# Mutating a minibinder against a putative restriction endonuclease domain

A methionine sits in the middle of this binding site, on a helix that also carries acidic, basic and small hydrophobic side chains. The helix belongs to the target, a putative restriction endonuclease domain-containing protein, and the starting design was a 66-residue helical minibinder.

Target sequence: MPDDGYRYELFEGHLVKMTPAGYTHDLYDMRVGSRLAVHVGQHGLGQVTTAETGSRSATDPDTERTPDAAFVSQARIDAAGEEQGYWTAAPDLAVEVASPNDTYTAVASKAMDWLDSGSRAVMVVDPRRESVTVSGSRSDIVILTGDEVLEIQDAVPGWTLPLRELFG

Starting binder: DRDFELKTFNSIVDFIDFVMDARGNKDKLKKAYDRASESYKNGDGNNEFLKRFYKRLARIIERLLQ

Predicted structure:
């Protein structure tokens, strides 16, 4: 691999250059994931993971994709049985943190892939725009900015995230 | 601002916020690294998921210090 100060990862048989902005996005992922995990744990709602658990995408079966953070309800965990693993299906909430190299279309496509795969909701965190887009269906899309407060009641009951706590 | 003590890190949320605010400050990042490593290794909570956050956070801080 080239020694040019960048990290490289294999994606679909190709070497992809990772930029230093990846650490900033990783920190935003942890900021969202930690708040989600605290709420979910305190209320016994299910399980939260970040970037370390694979989930199957309905649109690209040759690539197992992992959302940057995810929530799976306790009901889904209980129904899945141990042989199937509760992370082999799309999560109830998928969280994606946009990278500096993502186009608007690419970010939207990621969100739609999760909904098509069975997620109840998807949130896309965009650090450059300081916005969060929440999608419950292809036609039910809300963009939050500024002092707005995120709520995804259907996917994660009772959870709130004021955007100034995320971006502030 | 005050140095963070282990007991002022009452939750992983405050700790992650501290690290994000400390970007570019190597002294603060070194303190955060030591505390993330201690929290992971000493494991005061029963929540293995939160321990993984501390471990991941320590790894990120280490790379930010390089």
């Amino acid at each position: 691999m080239p020694d040019d100060g960048y990290r490289y990862e294999l994606f679909e048989g190709h070497l992809v250059k990772m930029t230093p902005a990846g650490y900033t996005h990783d920190l935003y992922d942890m900021r969202v994931g930690s708040r989600l995990a605290v709420h979910v744990g305190q209320h016994g709602l299910g399980q939260v993971t970040t970037a370390e658990t694979g989930s199957r995408s309905a649109t690209d079966p040759d690539t197992e994709r992992t959302p940057d953070a995810a929530f799976v309800s306790q009901a889904r965990i209980d129904a899945a049985g141990e042989e199937q693993g509760y992370w082999t299906a799309a999560p109830d909430l998928a969280v994606e943190v946009a990278s500096p190299n993502d186009t608007y279309t690419a970010v939207a496509s990621k969100a739609m892939d999760w909904l098509d795969s069975g997620s109840r909701a998807v949130m896309v965190v965009d650090p450059r725009r300081e916005s969060v887009t929440v999608s419950g269906s292809r036609s039910d899309i809300v963009i939050l900015t500024g002092d707005e407060v995120l709520e995804i009641q259907d996917a994660v009951p009772g959870w709130t995230l004021p955007l100034r706590e995320l971006f502030g | 601002d005050r140095d963070f003590e282990l007991k002022t890190f009452n939750s992983i949320v405050d700790f992650i916020d501290f690290v994000m605010d400390a970007r570019g400050n190597k002294d603060k990042l070194k303190k955060a690294y030591d505390r993330a490593s201690e929290s992971y290794k000493n494991g005061d909570g029963n929540n293995e998921f939160l321990k993984r956050f501390y471990k991941r956070l320590a790894r990120i801080i280490e790379r930010l210090l390089q």

All structures and effects described here came from a structural model, so they are plausible predictions that have not been measured.

Binder helices 1 and 3 flanked target Met30. Binder Asp17 paired with target Arg31 and Arg35 on one side, and binder Arg56 with target Asp26 and Asp29 on the other. All mutations were in the binder, and each variant was built on and compared with the parent sequence, meaning the best design up to that point.

## 1. R56K, L57F

Besides its salt bridges, binder Arg56 hydrogen-bonded to target Thr50, and both it and Leu57 rested against target Met30. Computed binding went down. The variant had no reliable pose, but lysine may have been a poor substitute for arginine's broad hydrogen-bonding head, or phenylalanine may have crowded the site.

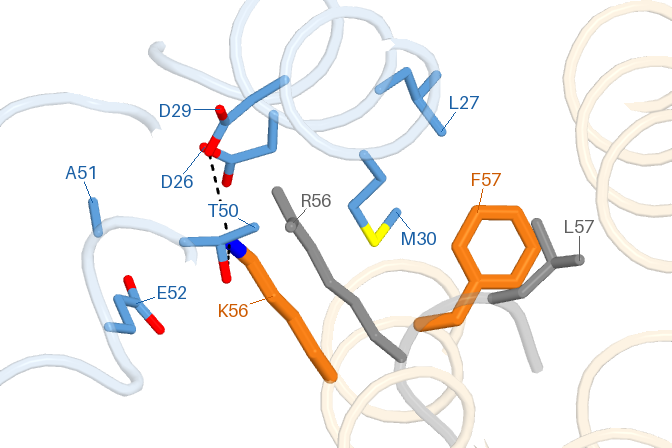
R56K and L57F near target Asp26, Asp29 and Met30, with old side chains in gray, new ones in orange and target residues in blue. These views use one predicted model apiece and draw its polar contacts as dashes; the description keeps to bonds found in a majority of the models.

## 2. R56E, R63K

Binder Arg56 faced the target's aspartates, while Arg63, further along helix 3, leaned on target Tyr23 and hydrogen-bonded to it. The modelled interaction got weaker, and the binder's placement became uncertain. Repulsion between the new glutamate and the aspartates was a likely contributor.

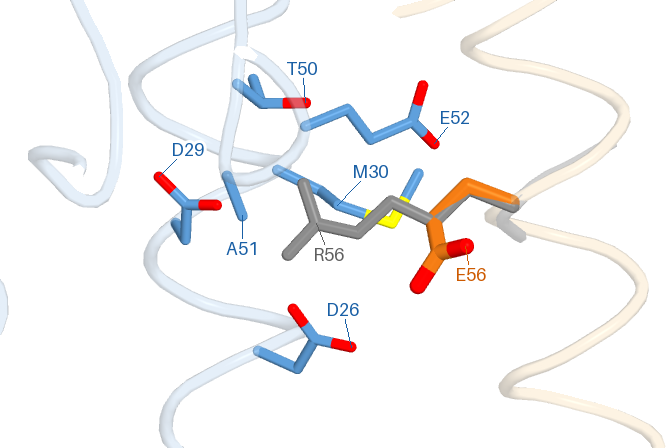
R56E laid onto the parent's pose, beside target Asp26, Asp29 and Thr50.

## 3. D17R, R56Y, R63Q

These mutations replaced the binder's partners for target Arg31 and Arg35 (Asp17), the aspartates (Arg56) and Tyr23 (Arg63). Computed binding fell sharply, leaving no trustworthy pose. Charge matching had probably failed on both sides, with arginine facing arginines and a neutral ring facing the acids.

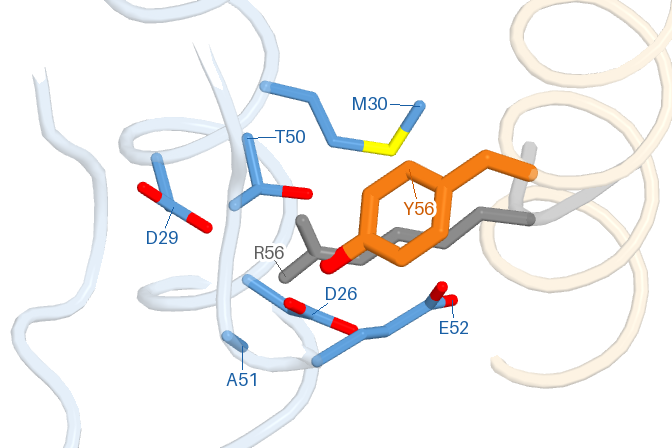
R56Y superimposed on the parent's pose, with target Asp26, Asp29 and Met30.

## 4. M20V, F49Q

Binder Met20 in helix 1 touched target Leu27, Tyr28 and Arg31, and Phe49 in helix 3 covered target Ala37 and Val48. The modelled interaction was essentially unchanged, and the parent sequence stayed. Val20 no longer reached target Tyr28, while Gln49 hydrogen-bonded to the backbone of target Val48 and binder Phe53 took over the Ala37 contact. These gains may have offset the lost packing.

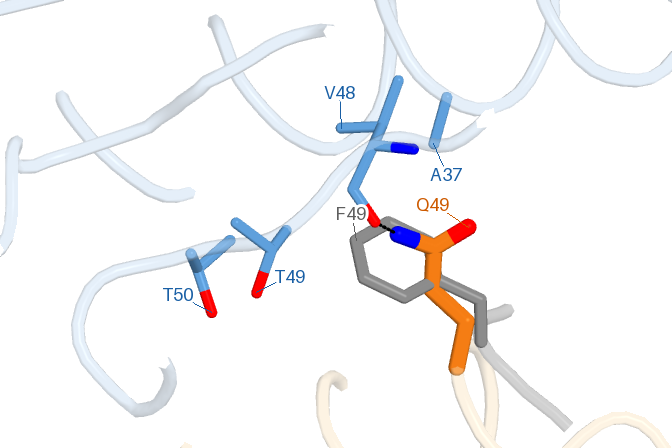
F49Q next to target Ala37, Val48, Thr49 and Thr50.

## 5. I16F, L57F

Binder Ile16 and Leu57 met target Met30 from helices 1 and 3, with Ile16 also touching target Arg31. A large drop in computed binding followed. No dependable pose emerged, but adding both rings around the same methionine could have overfilled the centre of the interface.

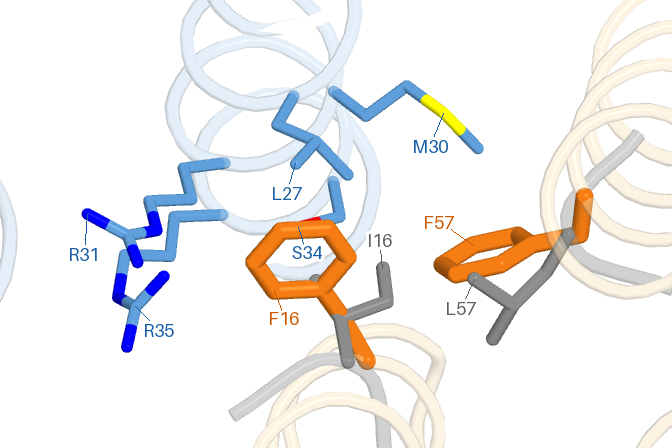
I16F and L57F around target Leu27, Met30 and Arg31.

## 6. R23Q, L57M

Binder Arg23, in the loop after helix 1, lay against target Leu27, and Leu57 against target Met30. This pair weakened the modelled interaction. The binder could not be placed with confidence, so the cause remained unclear.

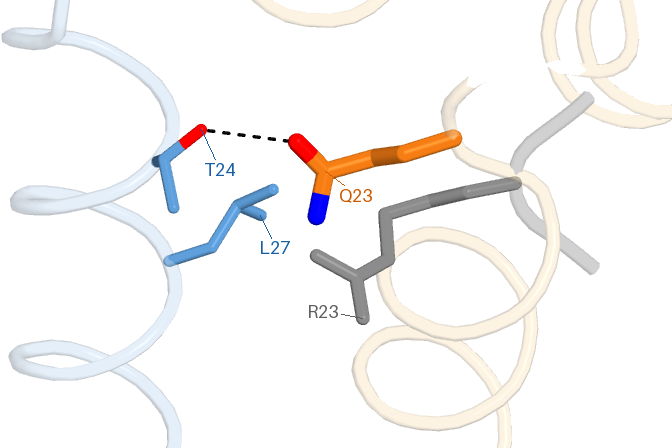
R23Q beside target Thr24 and Leu27.

## 7. F9L, N25T

Neither binder Phe9 in helix 1 nor Asn25 in the following loop had a lasting contact with the target. Computed binding went up, and this variant became the parent sequence. Leu9 settled onto target Ala37 and Val38, and binder Ile12 and Ile16 picked up target Ser34 and Leu27, respectively. Leucine probably suited the small hydrophobic patch better than the ring had, although Thr25, which stayed off the target, could have helped indirectly.

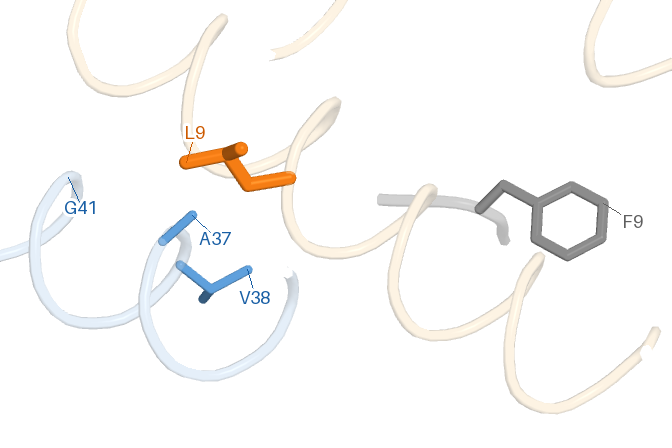
F9L near target Ala37, Val38 and Gly41, with the old binder laid onto the new pose.

## 8. M20L, A22G

Binder Met20 spanned target Leu27, Tyr28 and Arg31, whereas loop residue Ala22 had no regular partner. The modelled interaction came out weaker. Leu20 missed target Tyr28, and the contacts just gained by binder Ile12 and Ile16 disappeared. Variant 4 had also lost Tyr28 at no net cost, so altered helix packing or a looser glycine loop may have mattered more.

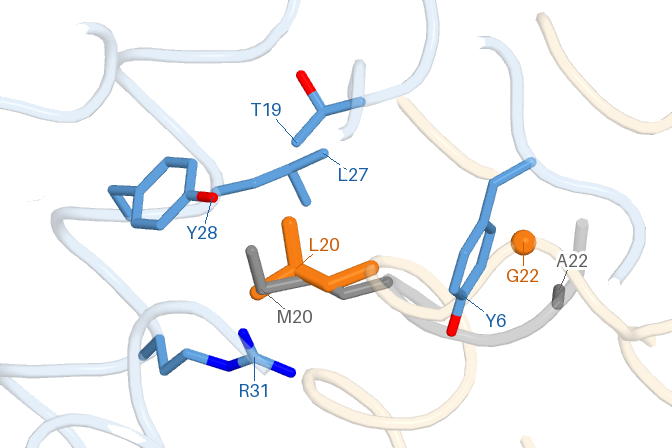
M20L and A22G with target Thr19, Leu27, Tyr28 and Arg31.

## 9. R56K, R63K

In this parent, binder Arg56 bridged target Asp26 and Asp29 and hydrogen-bonded to target Thr53 and the Ala51 backbone. Binder Arg63 rested on target Tyr23. Computed binding decreased. In a shifted pose, Lys63 still touched Tyr23, but Lys56 lost the hydrogen bonds and the Asp26 salt bridge. Positive charge alone was apparently not enough to replace arginine's guanidinium group.

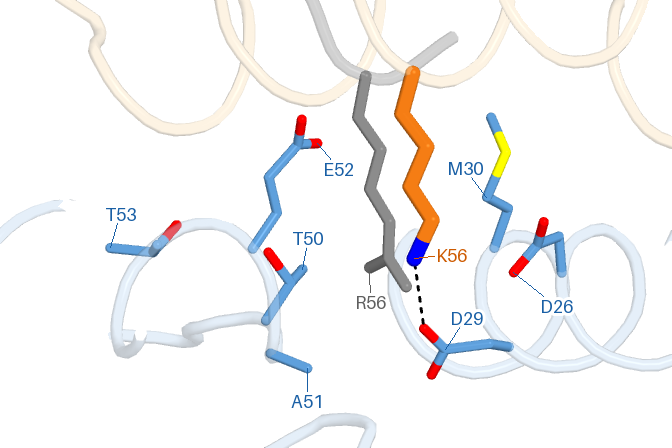
R56K among target Asp26, Asp29, Ala51 and Thr53.

## 10. L9M, R63S

Binder Leu9 sat on target Ala37 and Val38, and Arg63 on target Tyr23 at the opposite end of the site. The modelled interaction became much weaker, with no well-defined pose. A more flexible methionine and a much shorter serine may have loosened both ends at once.

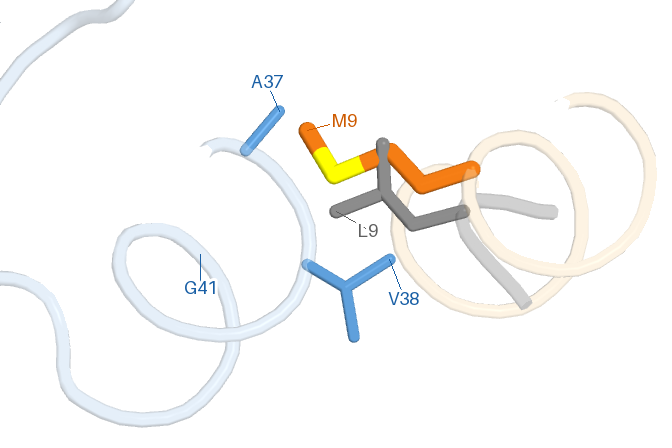
L9M facing target Ala37, Val38 and Gly41.

## 11. R2N, R56Q

Binder Arg2, near the N-terminus, only grazed target Gly41 and Gly44, while Arg56 held the target's aspartates. Computed binding dropped steeply. There was no reliable pose to inspect, but neutral glutamine cannot form salt bridges, making position 56 the likelier cause.

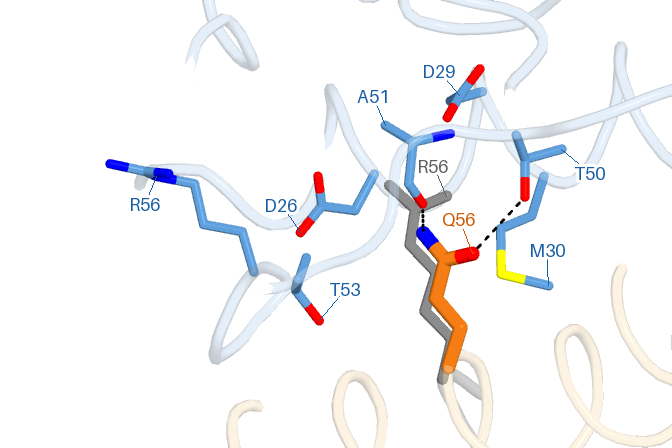
R56Q near target Asp26, Asp29, Thr53 and the target's own Arg56.

## 12. D1M, I12L, I61F

Binder Ile12 in helix 1 touched target Ser34, while N-terminal Asp1 and Ile61 in helix 3 had no consistent contact. Computed binding rose sharply, and all three mutations entered the parent sequence. The pose shifted, and Met1 lay against target Gly41 with a hydrogen bond between their backbones. Binder Phe49, Phe53 and Ile60 gained target Thr49, Ser34 and Tyr23, respectively, though some other contacts were lost. Leu12 and Phe61 made no stable target contact and may have adjusted the binder's own packing, but no single mutation could be credited.

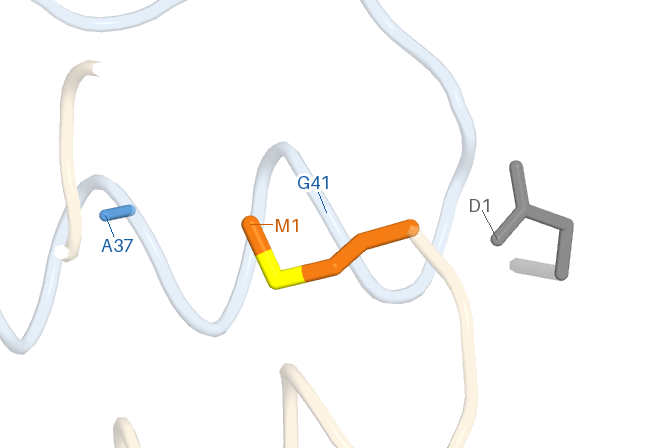
D1M near target Ala37 and Gly41, with the old binder laid onto the new pose.

## 13. F53T, R56W, R59T

Along binder helix 3, Phe53 covered target Met30 and Ser34, Arg56 paired with the aspartates, and Arg59 brushed target Tyr23 and Thr53. The result was a weaker modelled interaction. The binder moved, with its Thr53 and Trp56 both still touching target Met30, but the salt bridges at position 56 were gone. Tryptophan's bulk probably could not make up for those and the missing phenyl ring.

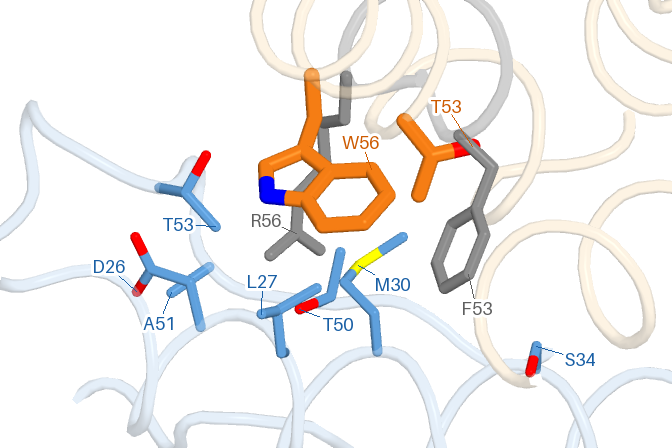
R56W and F53T around target Asp26, Met30, Ser34 and Thr53.

## 14. D21N, R56M, L65Y

Binder Asp21 in helix 1 formed a salt bridge with target Arg31, as Arg56 did with the aspartates, while Leu65 near the C-terminus stayed off the target. Computed binding went down by a wide margin. Asn21 hydrogen-bonded to target Arg31, Met56 lay against target Asp26 and Met30, and Tyr65 found no partner. Since the residues at 21 and 56 still reached the target, losing their charges was the likely problem.

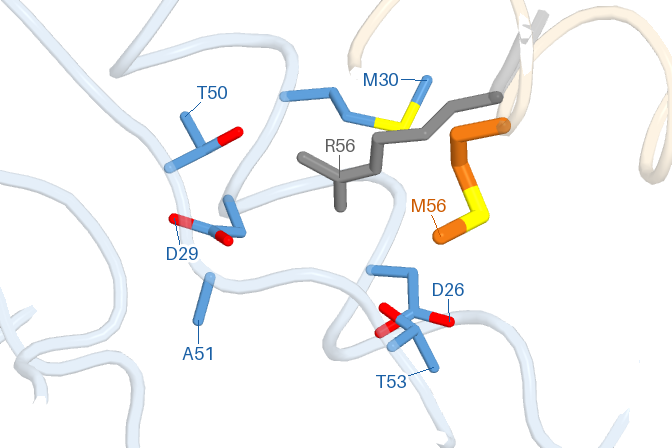
R56M beside target Asp26, Asp29 and Met30.

## 15. K26Y, L57W

Binder Lys26 in helix 2 made no persistent contact, and Leu57 touched target Met30. With these mutations the modelled interaction weakened greatly. Tyr26 stayed off the interface, while Trp57 reached target Leu27 as well as Met30, and binder Ile60 lost Leu27. The indole may have been too bulky, though these modest contact changes did not explain so large a loss.

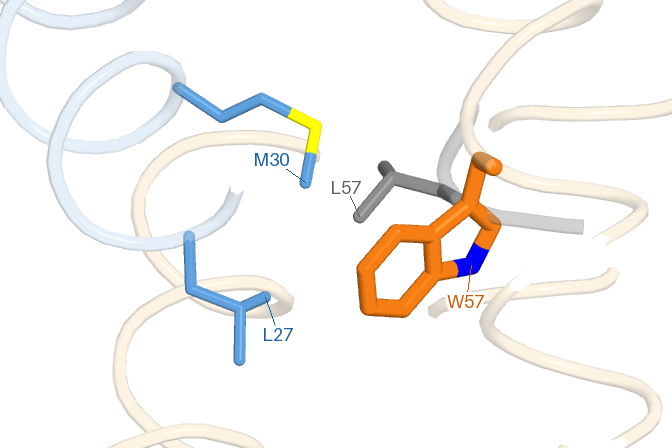
L57W against target Leu27 and Met30.

## 16. V13I, L57F

Binder Val13 in helix 1 sat on target Ser34, and Leu57 on target Met30. The modelled interaction got stronger, making this the new parent sequence. Both larger residues kept the same partners, while binder Leu6 moved onto target Val38 and Arg56 added packing against the aspartates. A snugger fit was a plausible reason. L57F had also appeared in the losing variants 1 and 5, so either its effect depended on the surrounding sequence or V13I supplied the gain.

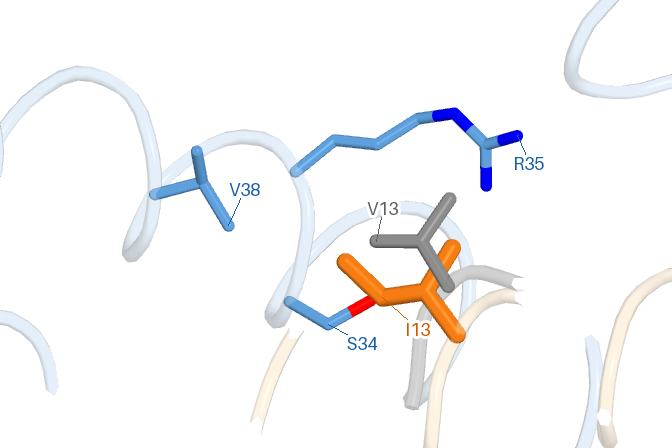
V13I next to target Ser34, Arg35 and Val38.

## 17. A22G, R52K

Binder Ala22 had no regular target contact, and Arg52 in helix 3 formed a salt bridge with target Glu52. Computed binding stayed about level, and neither mutation was kept. Gly22 skimmed target Thr19, and Lys52 made only glancing contact with target Thr49 and Glu52, suggesting that this salt bridge contributed little.

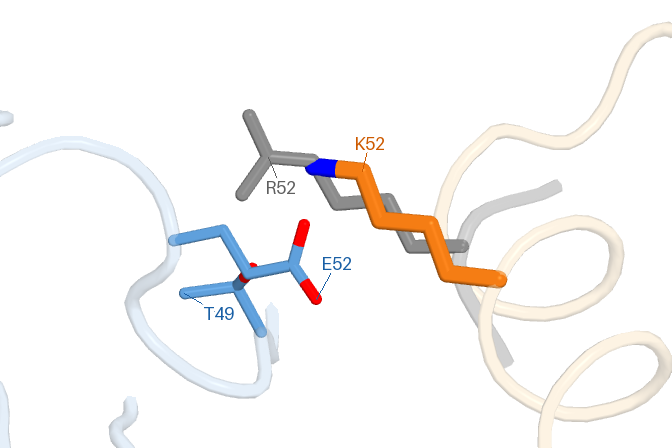
R52K near target Thr49 and Glu52.

## 18. L6I, G43A, R52H

Binder Leu6 in helix 1 touched target Val38 and Gln42, loop residue Gly43 had no steady partner, and Arg52 paired with target Glu52. Computed binding declined. Ile6 lost Val38, His52 scarcely reached Glu52, and Ala43 stayed off the target. As variant 17 had tolerated losing the salt bridge, poorer packing at position 6 or strain in the loop seemed more likely causes.

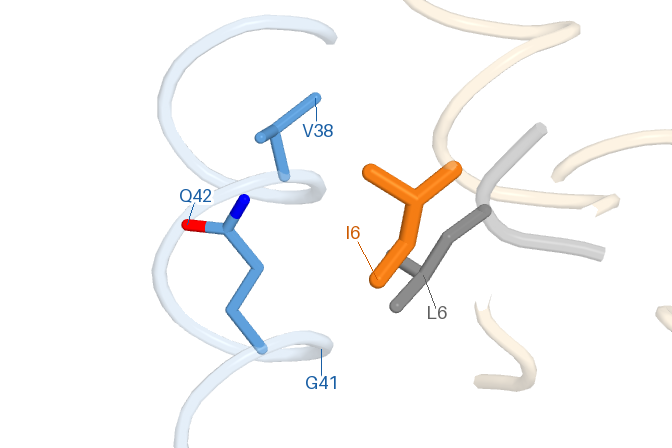
L6I beside target Val38, Gly41 and Gln42.

## The best design and what the target wants

Variant 16 was the best overall, with computed binding far above that of the starting design. It carried D1M, F9L, I12L, V13I, N25T, L57F and I61F.

Final binder: MRDFELKTLNSLIDFIDFVMDARGTKDKLKKAYDRASESYKNGDGNNEFLKRFYKRFARIFERLLQ

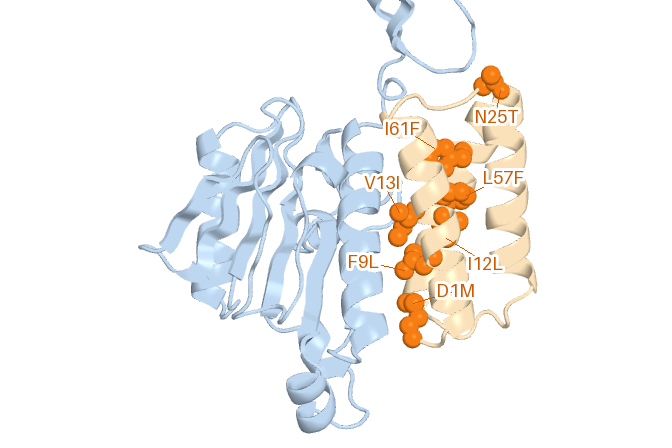
The final complex, with the target in pale blue, the binder in pale orange and side chains that differ from the start as orange spheres.

The predictions favored a hydrophobic collar around target Met30, formed by binder Ile16, Phe53 and Phe57. Next to it, binder Met20 and Phe61 covered target Leu27, Ile13 met target Ser34, and Ile60 and Arg63 met target Tyr23. Toward the other end of the target helix, they favored leucines at binder positions 6 and 9 over target Ala37 and Val38, with binder Met1 reaching target Gly41.

They also favored matched charges on either side: binder Asp17 and Asp21 facing the target's Arg31 and Arg35 patch, and above all binder Arg56 facing target Asp26 and Asp29. Arg56 was never mutated alone, but every variant that replaced it, even with lysine, had lower computed binding. Binder positions 49 and 52 appeared more forgiving.

The changes to avoid, by these predictions, were neutralizing or reversing the matched charges and adding too much bulk near target Met30, as in the variants with tryptophan at binder position 57 or phenylalanine at both 16 and 57.